# Fitting a nanobody to a Halorarius thioredoxin

The surface in question is a patch of loops and a short stretch of helix on a thioredoxin family protein from Halorarius. It mixes an aromatic ring and small hydrophobic side chains with charged and polar groups.

The target: MTVSLKDFYADWCGPCKTQDPILEELEAEFPDVNFEKVNVDEQQDVANEYQVRSLPTLVVENDDGIVERFVGVTQRDELETALQEAGA

The starting binder, a 116-residue nanobody: QVQLVESGGGLVQPGGRLRLSCAASGFDTSLYAMQWYRQSPGTERELVAAISASGGFADYGDSVKGRFTISRDNAKTTVYLEMNSLKPEDTATYYCSAGRGNVKYWGRGTQVTVSS

Modelled complex:
Amino acid sequence: MTVSLKDFYADWCGPCKTQDPILEELEAEFPDVNFEKVNVDEQQDVANEYQVRSLPTLVVENDDGIVERFVGVTQRDELETALQEAGA
Amino acid sequence: QVQLVESGGGLVQPGGRLRLSCAASGFDTSLYAMQWYRQSPGTERELVAAISASGGFADYGDSVKGRFTISRDNAKTTVYLEMNSLKPEDTATYYCSAGRGNVKYWGRGTQVTVSS
Repeated sequence: MTVSLKDFYADWCGPCKTQDPILEELEAEFPDVNFEKVNVDEQQDVANEYQVRSLPTLVVENDDGIVERFVGVTQRDELETALQEAGA
Repeated sequence: QVQLVESGGGLVQPGGRLRLSCAASGFDTSLYAMQWYRQSPGTERELVAAISASGGFADYGDSVKGRFTISRDNAKTTVYLEMNSLKPEDTATYYCSAGRGNVKYWGRGTQVTVSS
């Protein structure tokens, strides 16, 4: 089961910078999870595909699809639970 | 030649409103996020509002949330800042900016003064 976390962000997004260290911690804990940053100004098609309307938006997914979506700064415990539910 | 030209500044009483415009030319504006910054004498520029290249995302500085609205009209290559419930603390030179990656363009600024 391939698990990924997509971090939808923009360079001008202040709350996105608050989110970054939380994701860095999780990346160290879950080395088998694919952590992907998606800049919504550079990859508008991907942002549209995932129907992202607010930043930051985090999407946890696996081979079966989207497991969970989070809008706004999301704390470690919630993200950890979602990653484990996805199969990490 | 890239140009960002701000307009719509002026003197207004507390509680008043203004609409700033930023006319952009010389680049493909649809590829750039657009921002408004402001600066008072003796301070650093601070972000007031930002809007994504698509126009689908906007963010605001804490001091202006609920009072200011950024929007863009890509057909006219223009970015707007609607400023409501203006306060003396909003007095500053307001600058339009366009950004993409490491590239950043700046306008010359327009003065907003909020005073009795």

On the target, Asp11, Trp12, Val40, Asp41 and Val52 through Leu55 lie in loops, while Gln44 and Asn48 are helical. Numbering runs sequentially along each chain, with no antibody scheme. Every structure here is a model, and every verdict on binding is a prediction drawn from a modeled interface, never a measurement.

Mutations are always in the nanobody, mostly in its binding loops, CDR1 to CDR3. Each trial builds on the running best, initially the starting design, which has no reliable placement on the target.

## 1. What does I51F+A53P+S54N do?

These CDR2 residues have no dependable contacts to begin with. The variant comes out behind in the prediction. An aromatic ring, a rigid proline and an amide leave the placement uncertain.

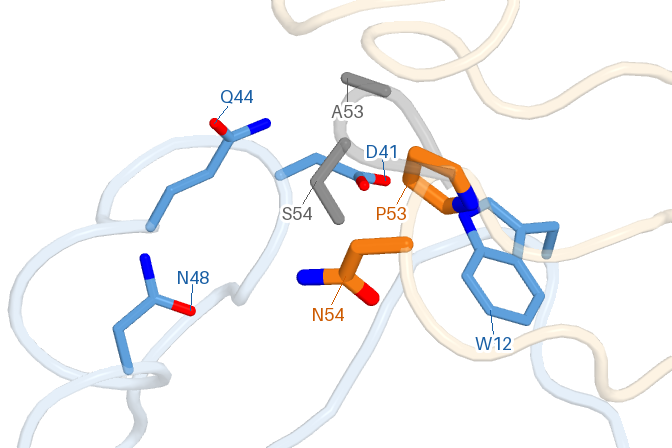
A53P and S54N near target Trp12, Asp41, Gln44 and Asn48, with old side chains gray, new ones orange and target residues blue, as in all close-ups. Each close-up shows one of several predicted models, with close polar atoms joined by dashes; the text goes by what most predictions agree on, which may be fewer bonds.

## 2. How does S54G+F57K+G101Y fare?

Ser54 and Phe57 in CDR2 and Gly101 in CDR3 have no established partners. The result is expected to be a weaker binder. Trading a ring for a charge while adding a ring to CDR3 yields no trustworthy pose.

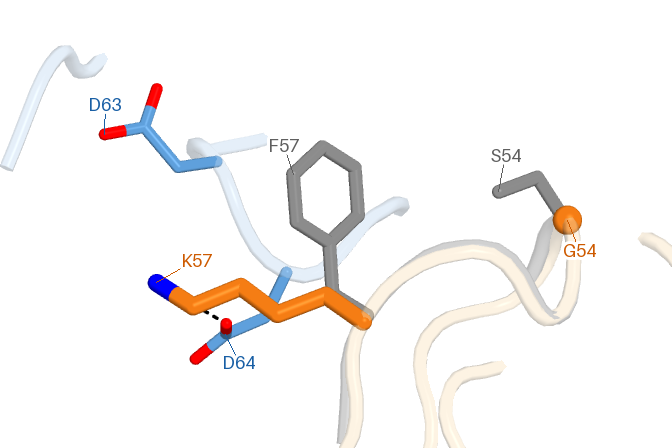
F57K and S54G near target Asp63 and Asp64, with the old binder overlaid on the new pose.

## 3. What about A33Q+F57H?

Both replacements are more polar than CDR1's Ala33 and CDR2's Phe57, whose contacts are unknown. The pair is predicted to diminish binding, and no credible interface appears to explain why.

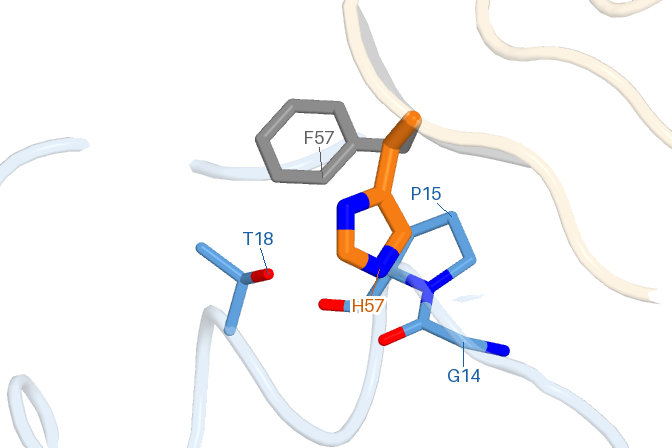
F57H near target Gly14, Pro15 and Thr18, with the old binder overlaid on the new pose.

## 4. What comes of I51W+F57W+R100W?

Tryptophans replace Ile51, Phe57 and CDR3's Arg100, none with a settled contact. This design falls behind in the prediction. The large rings offer surface to bury but find no definite site.

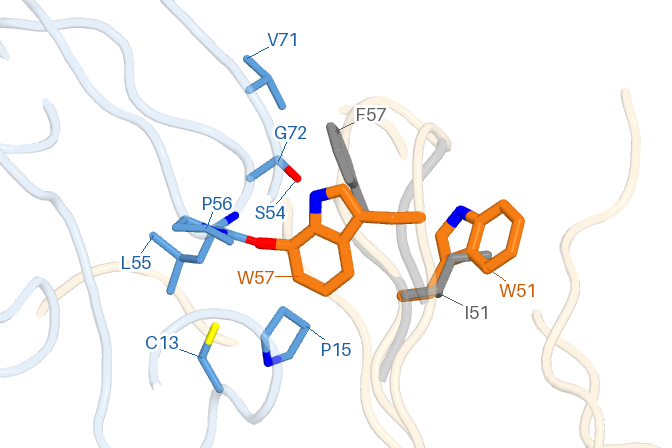
F57W and I51W near target Cys13, Pro15, Ser54 to Pro56, Val71 and Gly72, with the old binder overlaid on the new pose.

## 5. How does A33L+G56I+F57Y compare?

Ala33, Gly56 and Phe57, all without known partners, grow larger. Weaker binding is expected, and the nanobody's position remains unresolved.

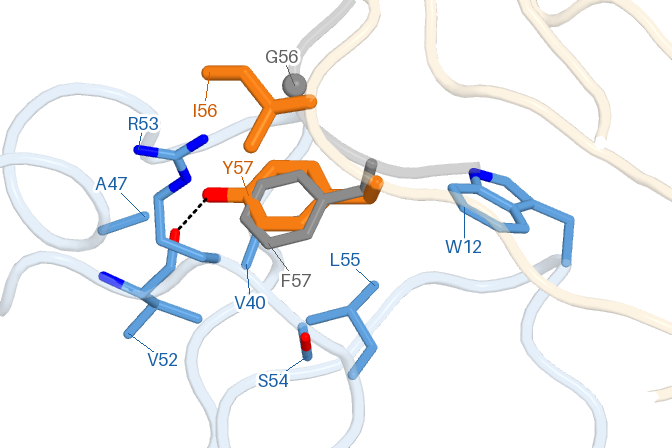
F57Y and G56I near target Trp12, Val40, Ala47 and Val52 to Leu55.

## 6. What follows from S54Y+F57V?

CDR2 gains a ring at 54 and loses one at 57, neither position having firm contacts. The prediction is about level. The pose is still uncertain, and the running best stays.

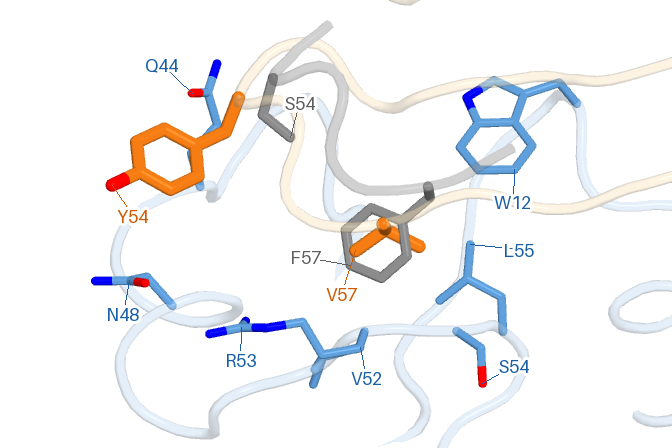
F57V and S54Y near target Trp12, Gln44, Asn48 and Val52 to Leu55.

## 7. Where does S30G+A50Y+G101P land?

Ser30, Ala50 and Gly101, one from each loop, have no defined contacts. The variant is predicted to be a weaker binder. Glycine and proline alter backbone freedom, but without a reliable pose the cause is unclear.

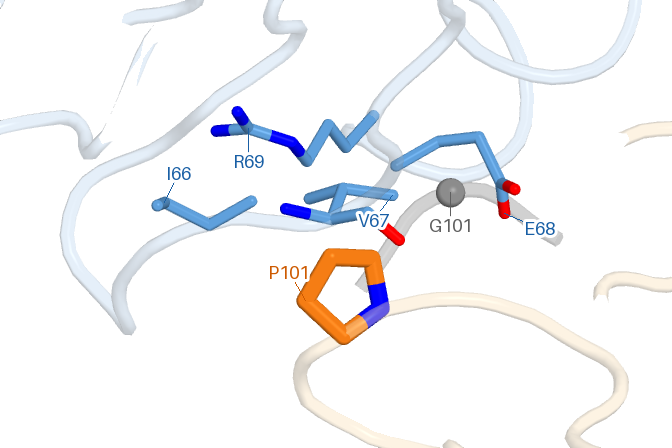
G101P near target Ile66 to Arg69, with the old binder overlaid on the new pose.

## 8. What does S52R+D59L change?

CDR2 becomes more positive at Ser52 and Asp59, neither yet tied to the target. Predicted binding diminishes, and the arginine and leucine find no dependable partners.

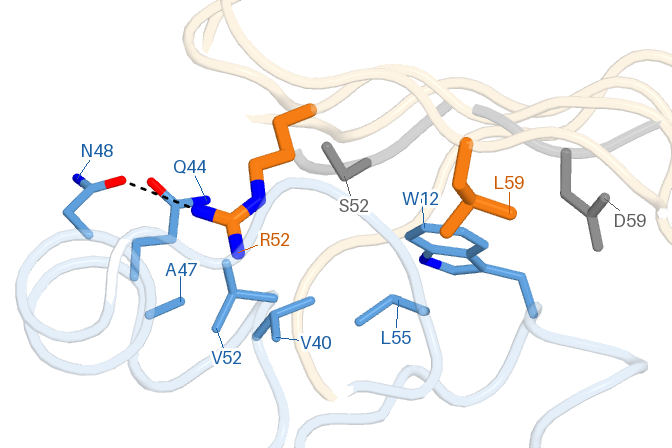
S52R and D59L near target Trp12, Val40, Gln44, Ala47, Asn48, Val52 and Leu55.

## 9. How about F57Y+R100H+G101Y?

Phe57, Arg100 and Gly101, still unplaced, all take polar rings. The combination comes out behind in the prediction, with no clear docking arrangement.

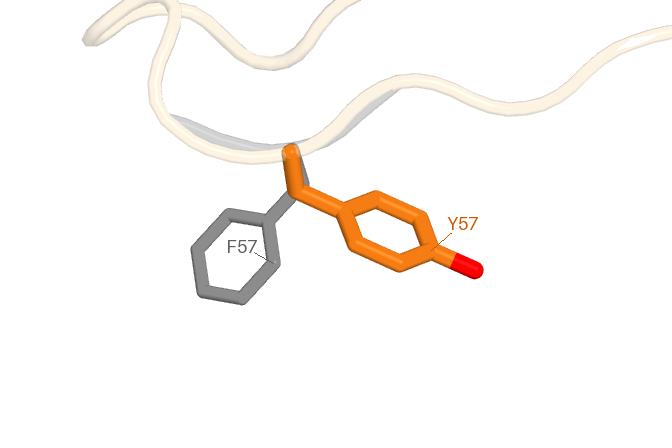
F57Y, with the old binder overlaid on the new pose and no target residue close enough to draw.

## 10. What happens with Q35E+A53D+F57Y?

Acids replace CDR1's Gln35 and CDR2's Ala53, and Phe57 gains a hydroxyl; none has assigned contacts. A weaker binder is expected. The acidic target might repel the added charge, though the uncertain pose cannot confirm that.

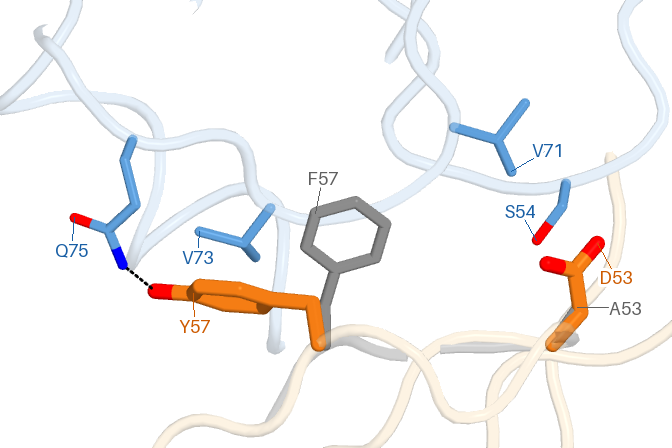
F57Y and A53D near target Ser54, Val71, Val73 and Gln75, with the old binder overlaid on the new pose.

## 11. What does A58T+G99L do?

Ala58 in CDR2 and Gly99 in CDR3 are small residues without known contacts. The pair is predicted to boost binding and becomes the running best.

A credible pose now emerges. Leu99 packs against the target's Asp11 and Trp12, while Thr58 only grazes Trp12. Leucine plausibly supplies a hydrophobic face for that ring, which glycine cannot, although neither mutation is tested alone.

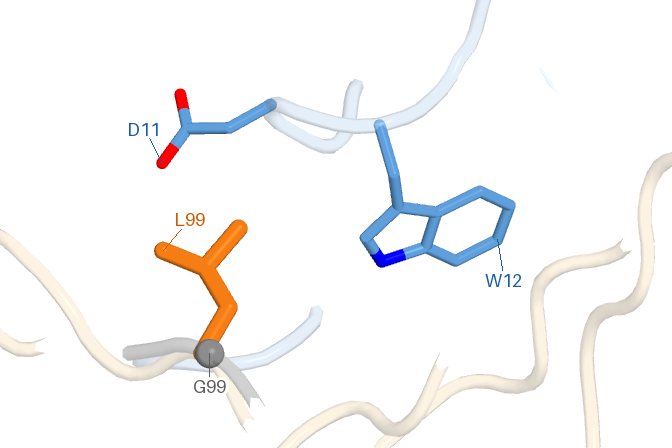
G99L beside target Asp11 and Trp12.

## 12. How does A53V+S54E+L99A fare?

The backbone of Ala53 hydrogen-bonds to the target's Asp41, the binder's Ser54 brushes Gln44, and Leu99 rests on Asp11 and Trp12. The variant drops behind in the prediction.

The pose turns uncertain again. Alanine probably cannot cover Trp12 as leucine does, and Glu54 may bring unwelcome charge near Asp41.

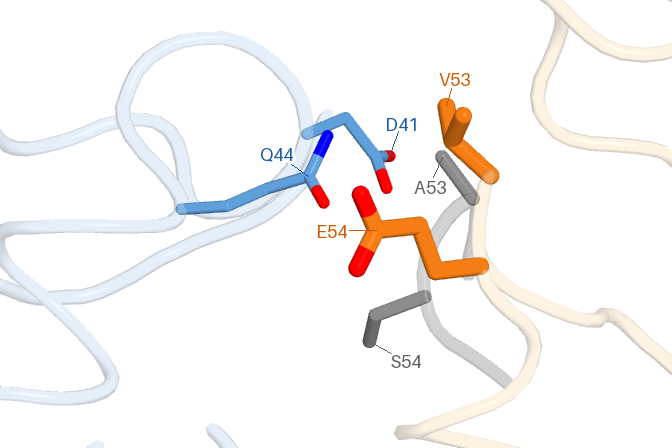
A53V and S54E near target Asp41 and Gln44.

## 13. What comes of A53T+G56L+F57V?

Ala53 has its backbone bond to Asp41, and Gly56 skims the target's Arg53. Phe57 lies against target Trp12, Val40 and Val52 through Leu55. This variant is expected to be a much stronger binder and takes over as the running best.

Thr53 keeps the backbone bond, packs on Asp41, and adds hydrogen bonds to Asp41's backbone and side chain and to Gln44. Val57 retains the phenylalanine's partners except Trp12, while Leu56 lightly meets Asn48, Val52 and Arg53. The binder's Ser54 now packs on Gln44, and Thr58 bonds backbone to backbone with Arg53.

Threonine's hydroxyl suits this polar spot, and the smaller valine may let CDR2 settle closer. Credit belongs to the set, since F57V also appears in trial 6 without a predicted gain.

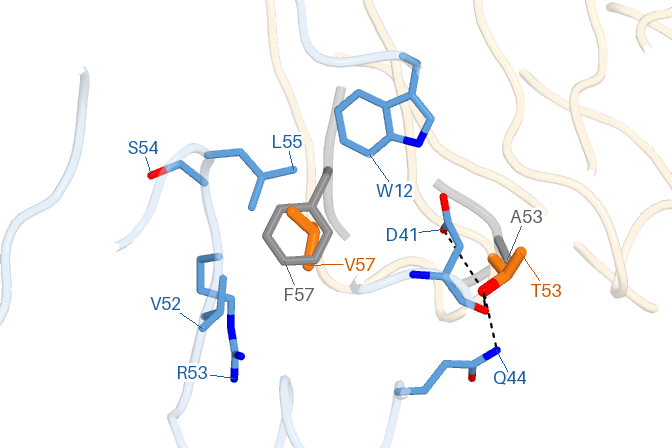
F57V and A53T among target Trp12, Asp41, Gln44 and Val52 to Leu55.

## 14. What about T53F+V57N?

Thr53 bonds with Asp41 and Gln44, and Val57 nestles against target Val40 and Val52 through Leu55. The swap is predicted to diminish binding sharply.

No reliable pose survives. Phenylalanine lacks the hydroxyl and asparagine puts an amide among hydrophobic neighbors, so either could be responsible.

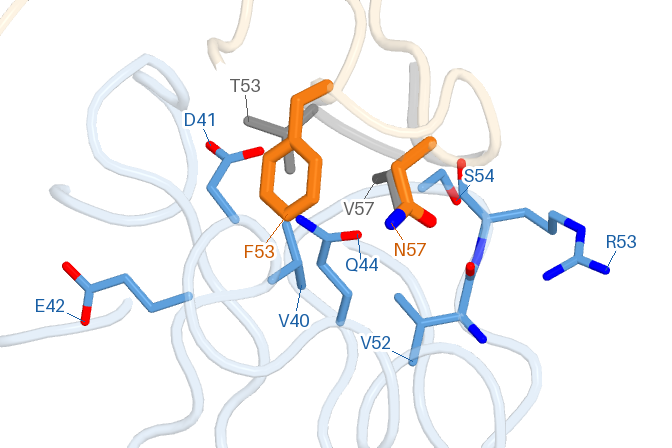
V57N and T53F overlaid on the earlier pose, near target Val40 to Glu42, Gln44 and Val52 to Ser54.

## 15. Where does L31K+D59G+N102K land?

Asp59 packs on the target's Trp12, while Leu31 in CDR1 and Asn102 in CDR3 make no lasting contact. The design comes out ahead in the prediction and is the new running best.

Gly59 hardly reaches Trp12, but Val57 now packs against it. Ala33 loses that ring, and Thr53 gives up its side-chain bond to Asp41's side chain. Neither lysine holds a steady contact, so the contacts explain little. A more positive nanobody may simply suit an acidic target.

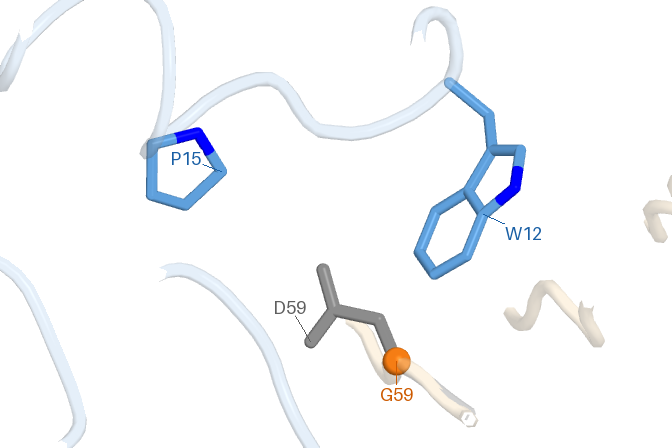
D59G near target Trp12 and Pro15.

## 16. How does T53I+V57I+G59D compare?

Thr53 bonds with Asp41 and Gln44, Val57 touches target Trp12, Val40 and Val52 through Leu55, and Gly59 grazes Trp12. The result is expected to be a weaker binder.

Ile53 packs on Asp41 and Gln44 but keeps only its own backbone's hydrogen bond. Ile57 misses Trp12, and Asp59 just brushes Trp12 and Pro15. Ala33 regains Trp12, while the binder's Ser54 loses Gln44. The missing hydroxyl and restored negative charge are both plausible costs.

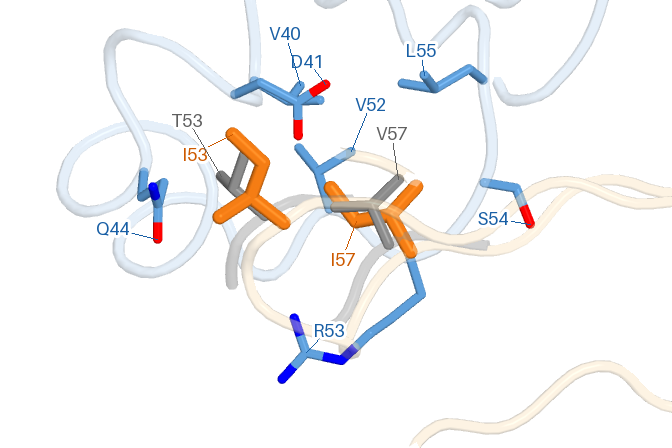
V57I and T53I among target Val40, Asp41, Gln44 and Val52 to Leu55.

## 17. What happens with L56R+L99P+G101Y?

Leu56 leans on the target's Asn48, Leu99 covers Asp11 and Trp12, and Gly101 faintly touches Asp11. The variant falls far behind in the prediction.

Its placement becomes unreliable. Proline may distort CDR3 and uncover Trp12, Arg56 could repel the target's Arg53, and tyrosine may crowd Asp11.

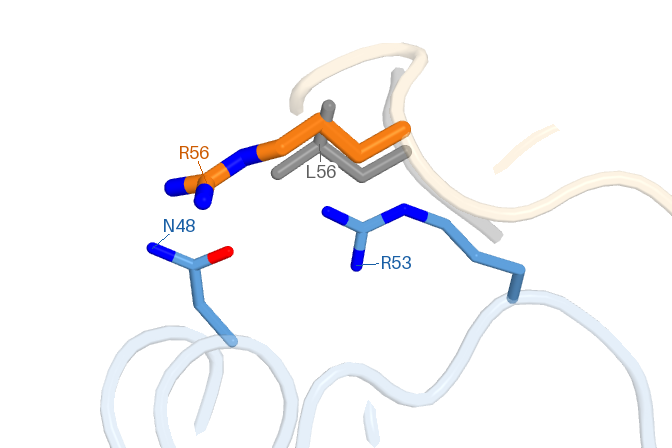
L56R overlaid on the earlier pose, near target Asn48 and Arg53.

## 18. What does V57I+L99F change?

Val57 and Leu99 both press on the target's Trp12. Val57 also meets Val40 and Val52 through Leu55, and Leu99 meets Asp11. Enlarging them is predicted to diminish binding greatly.

Both new residues lose Trp12 while keeping their other partners. The binder's Gln35 loses the ring too, and Thr53 no longer bonds to Asp41's backbone. The extra bulk probably disturbs a close fit.

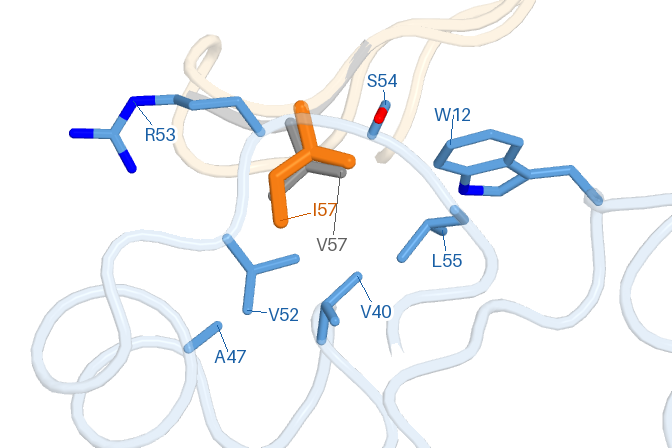
V57I among target Trp12, Val40, Ala47 and Val52 to Leu55.

## What this target wants

The best design overall comes from trial 15 and carries L31K+A53T+G56L+F57V+A58T+D59G+G99L+N102K. It has a confidently modeled interface and is expected to be a far stronger binder than the start.

Its sequence: QVQLVESGGGLVQPGGRLRLSCAASGFDTSKYAMQWYRQSPGTERELVAAISTSGLVTGYGDSVKGRFTISRDNAKTTVYLEMNSLKPEDTATYYCSALRGKVKYWGRGTQVTVSS

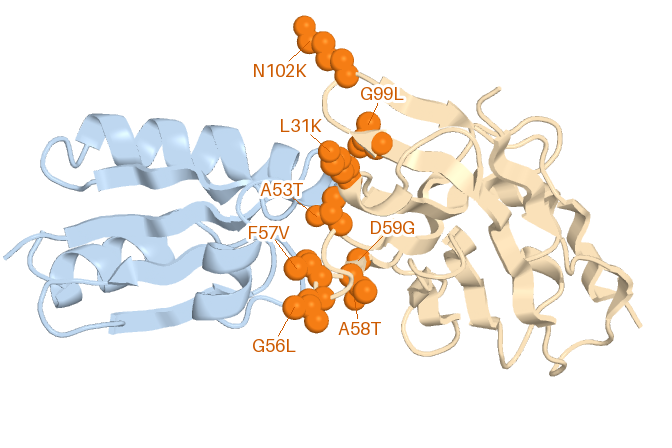
The final complex, target pale blue and binder pale orange, with side chains that differ from the start as orange spheres.

The predictions favor surrounding the target's Trp12 with modestly sized side chains: Gln35, Ala50, Val57 and Leu99. A compact valine at binder position 57 also fits against target Val40 and Val52 through Leu55. Position 53 does best with threonine, whose hydroxyl can reach Asp41 and Gln44. Around these, binder Ser54 packs on Gln44, Leu56 packs on Asn48, and Thr58 pairs its backbone with that of target Arg53.

The predictions disfavor designs that put a purely hydrophobic side chain in place of Thr53, make Val57 larger or polar, or swap Leu99 for alanine, proline or phenylalanine. Added negative charge in CDR2 also looks unhelpful. Because every mutation is tried in company, these preferences are inferences from combinations.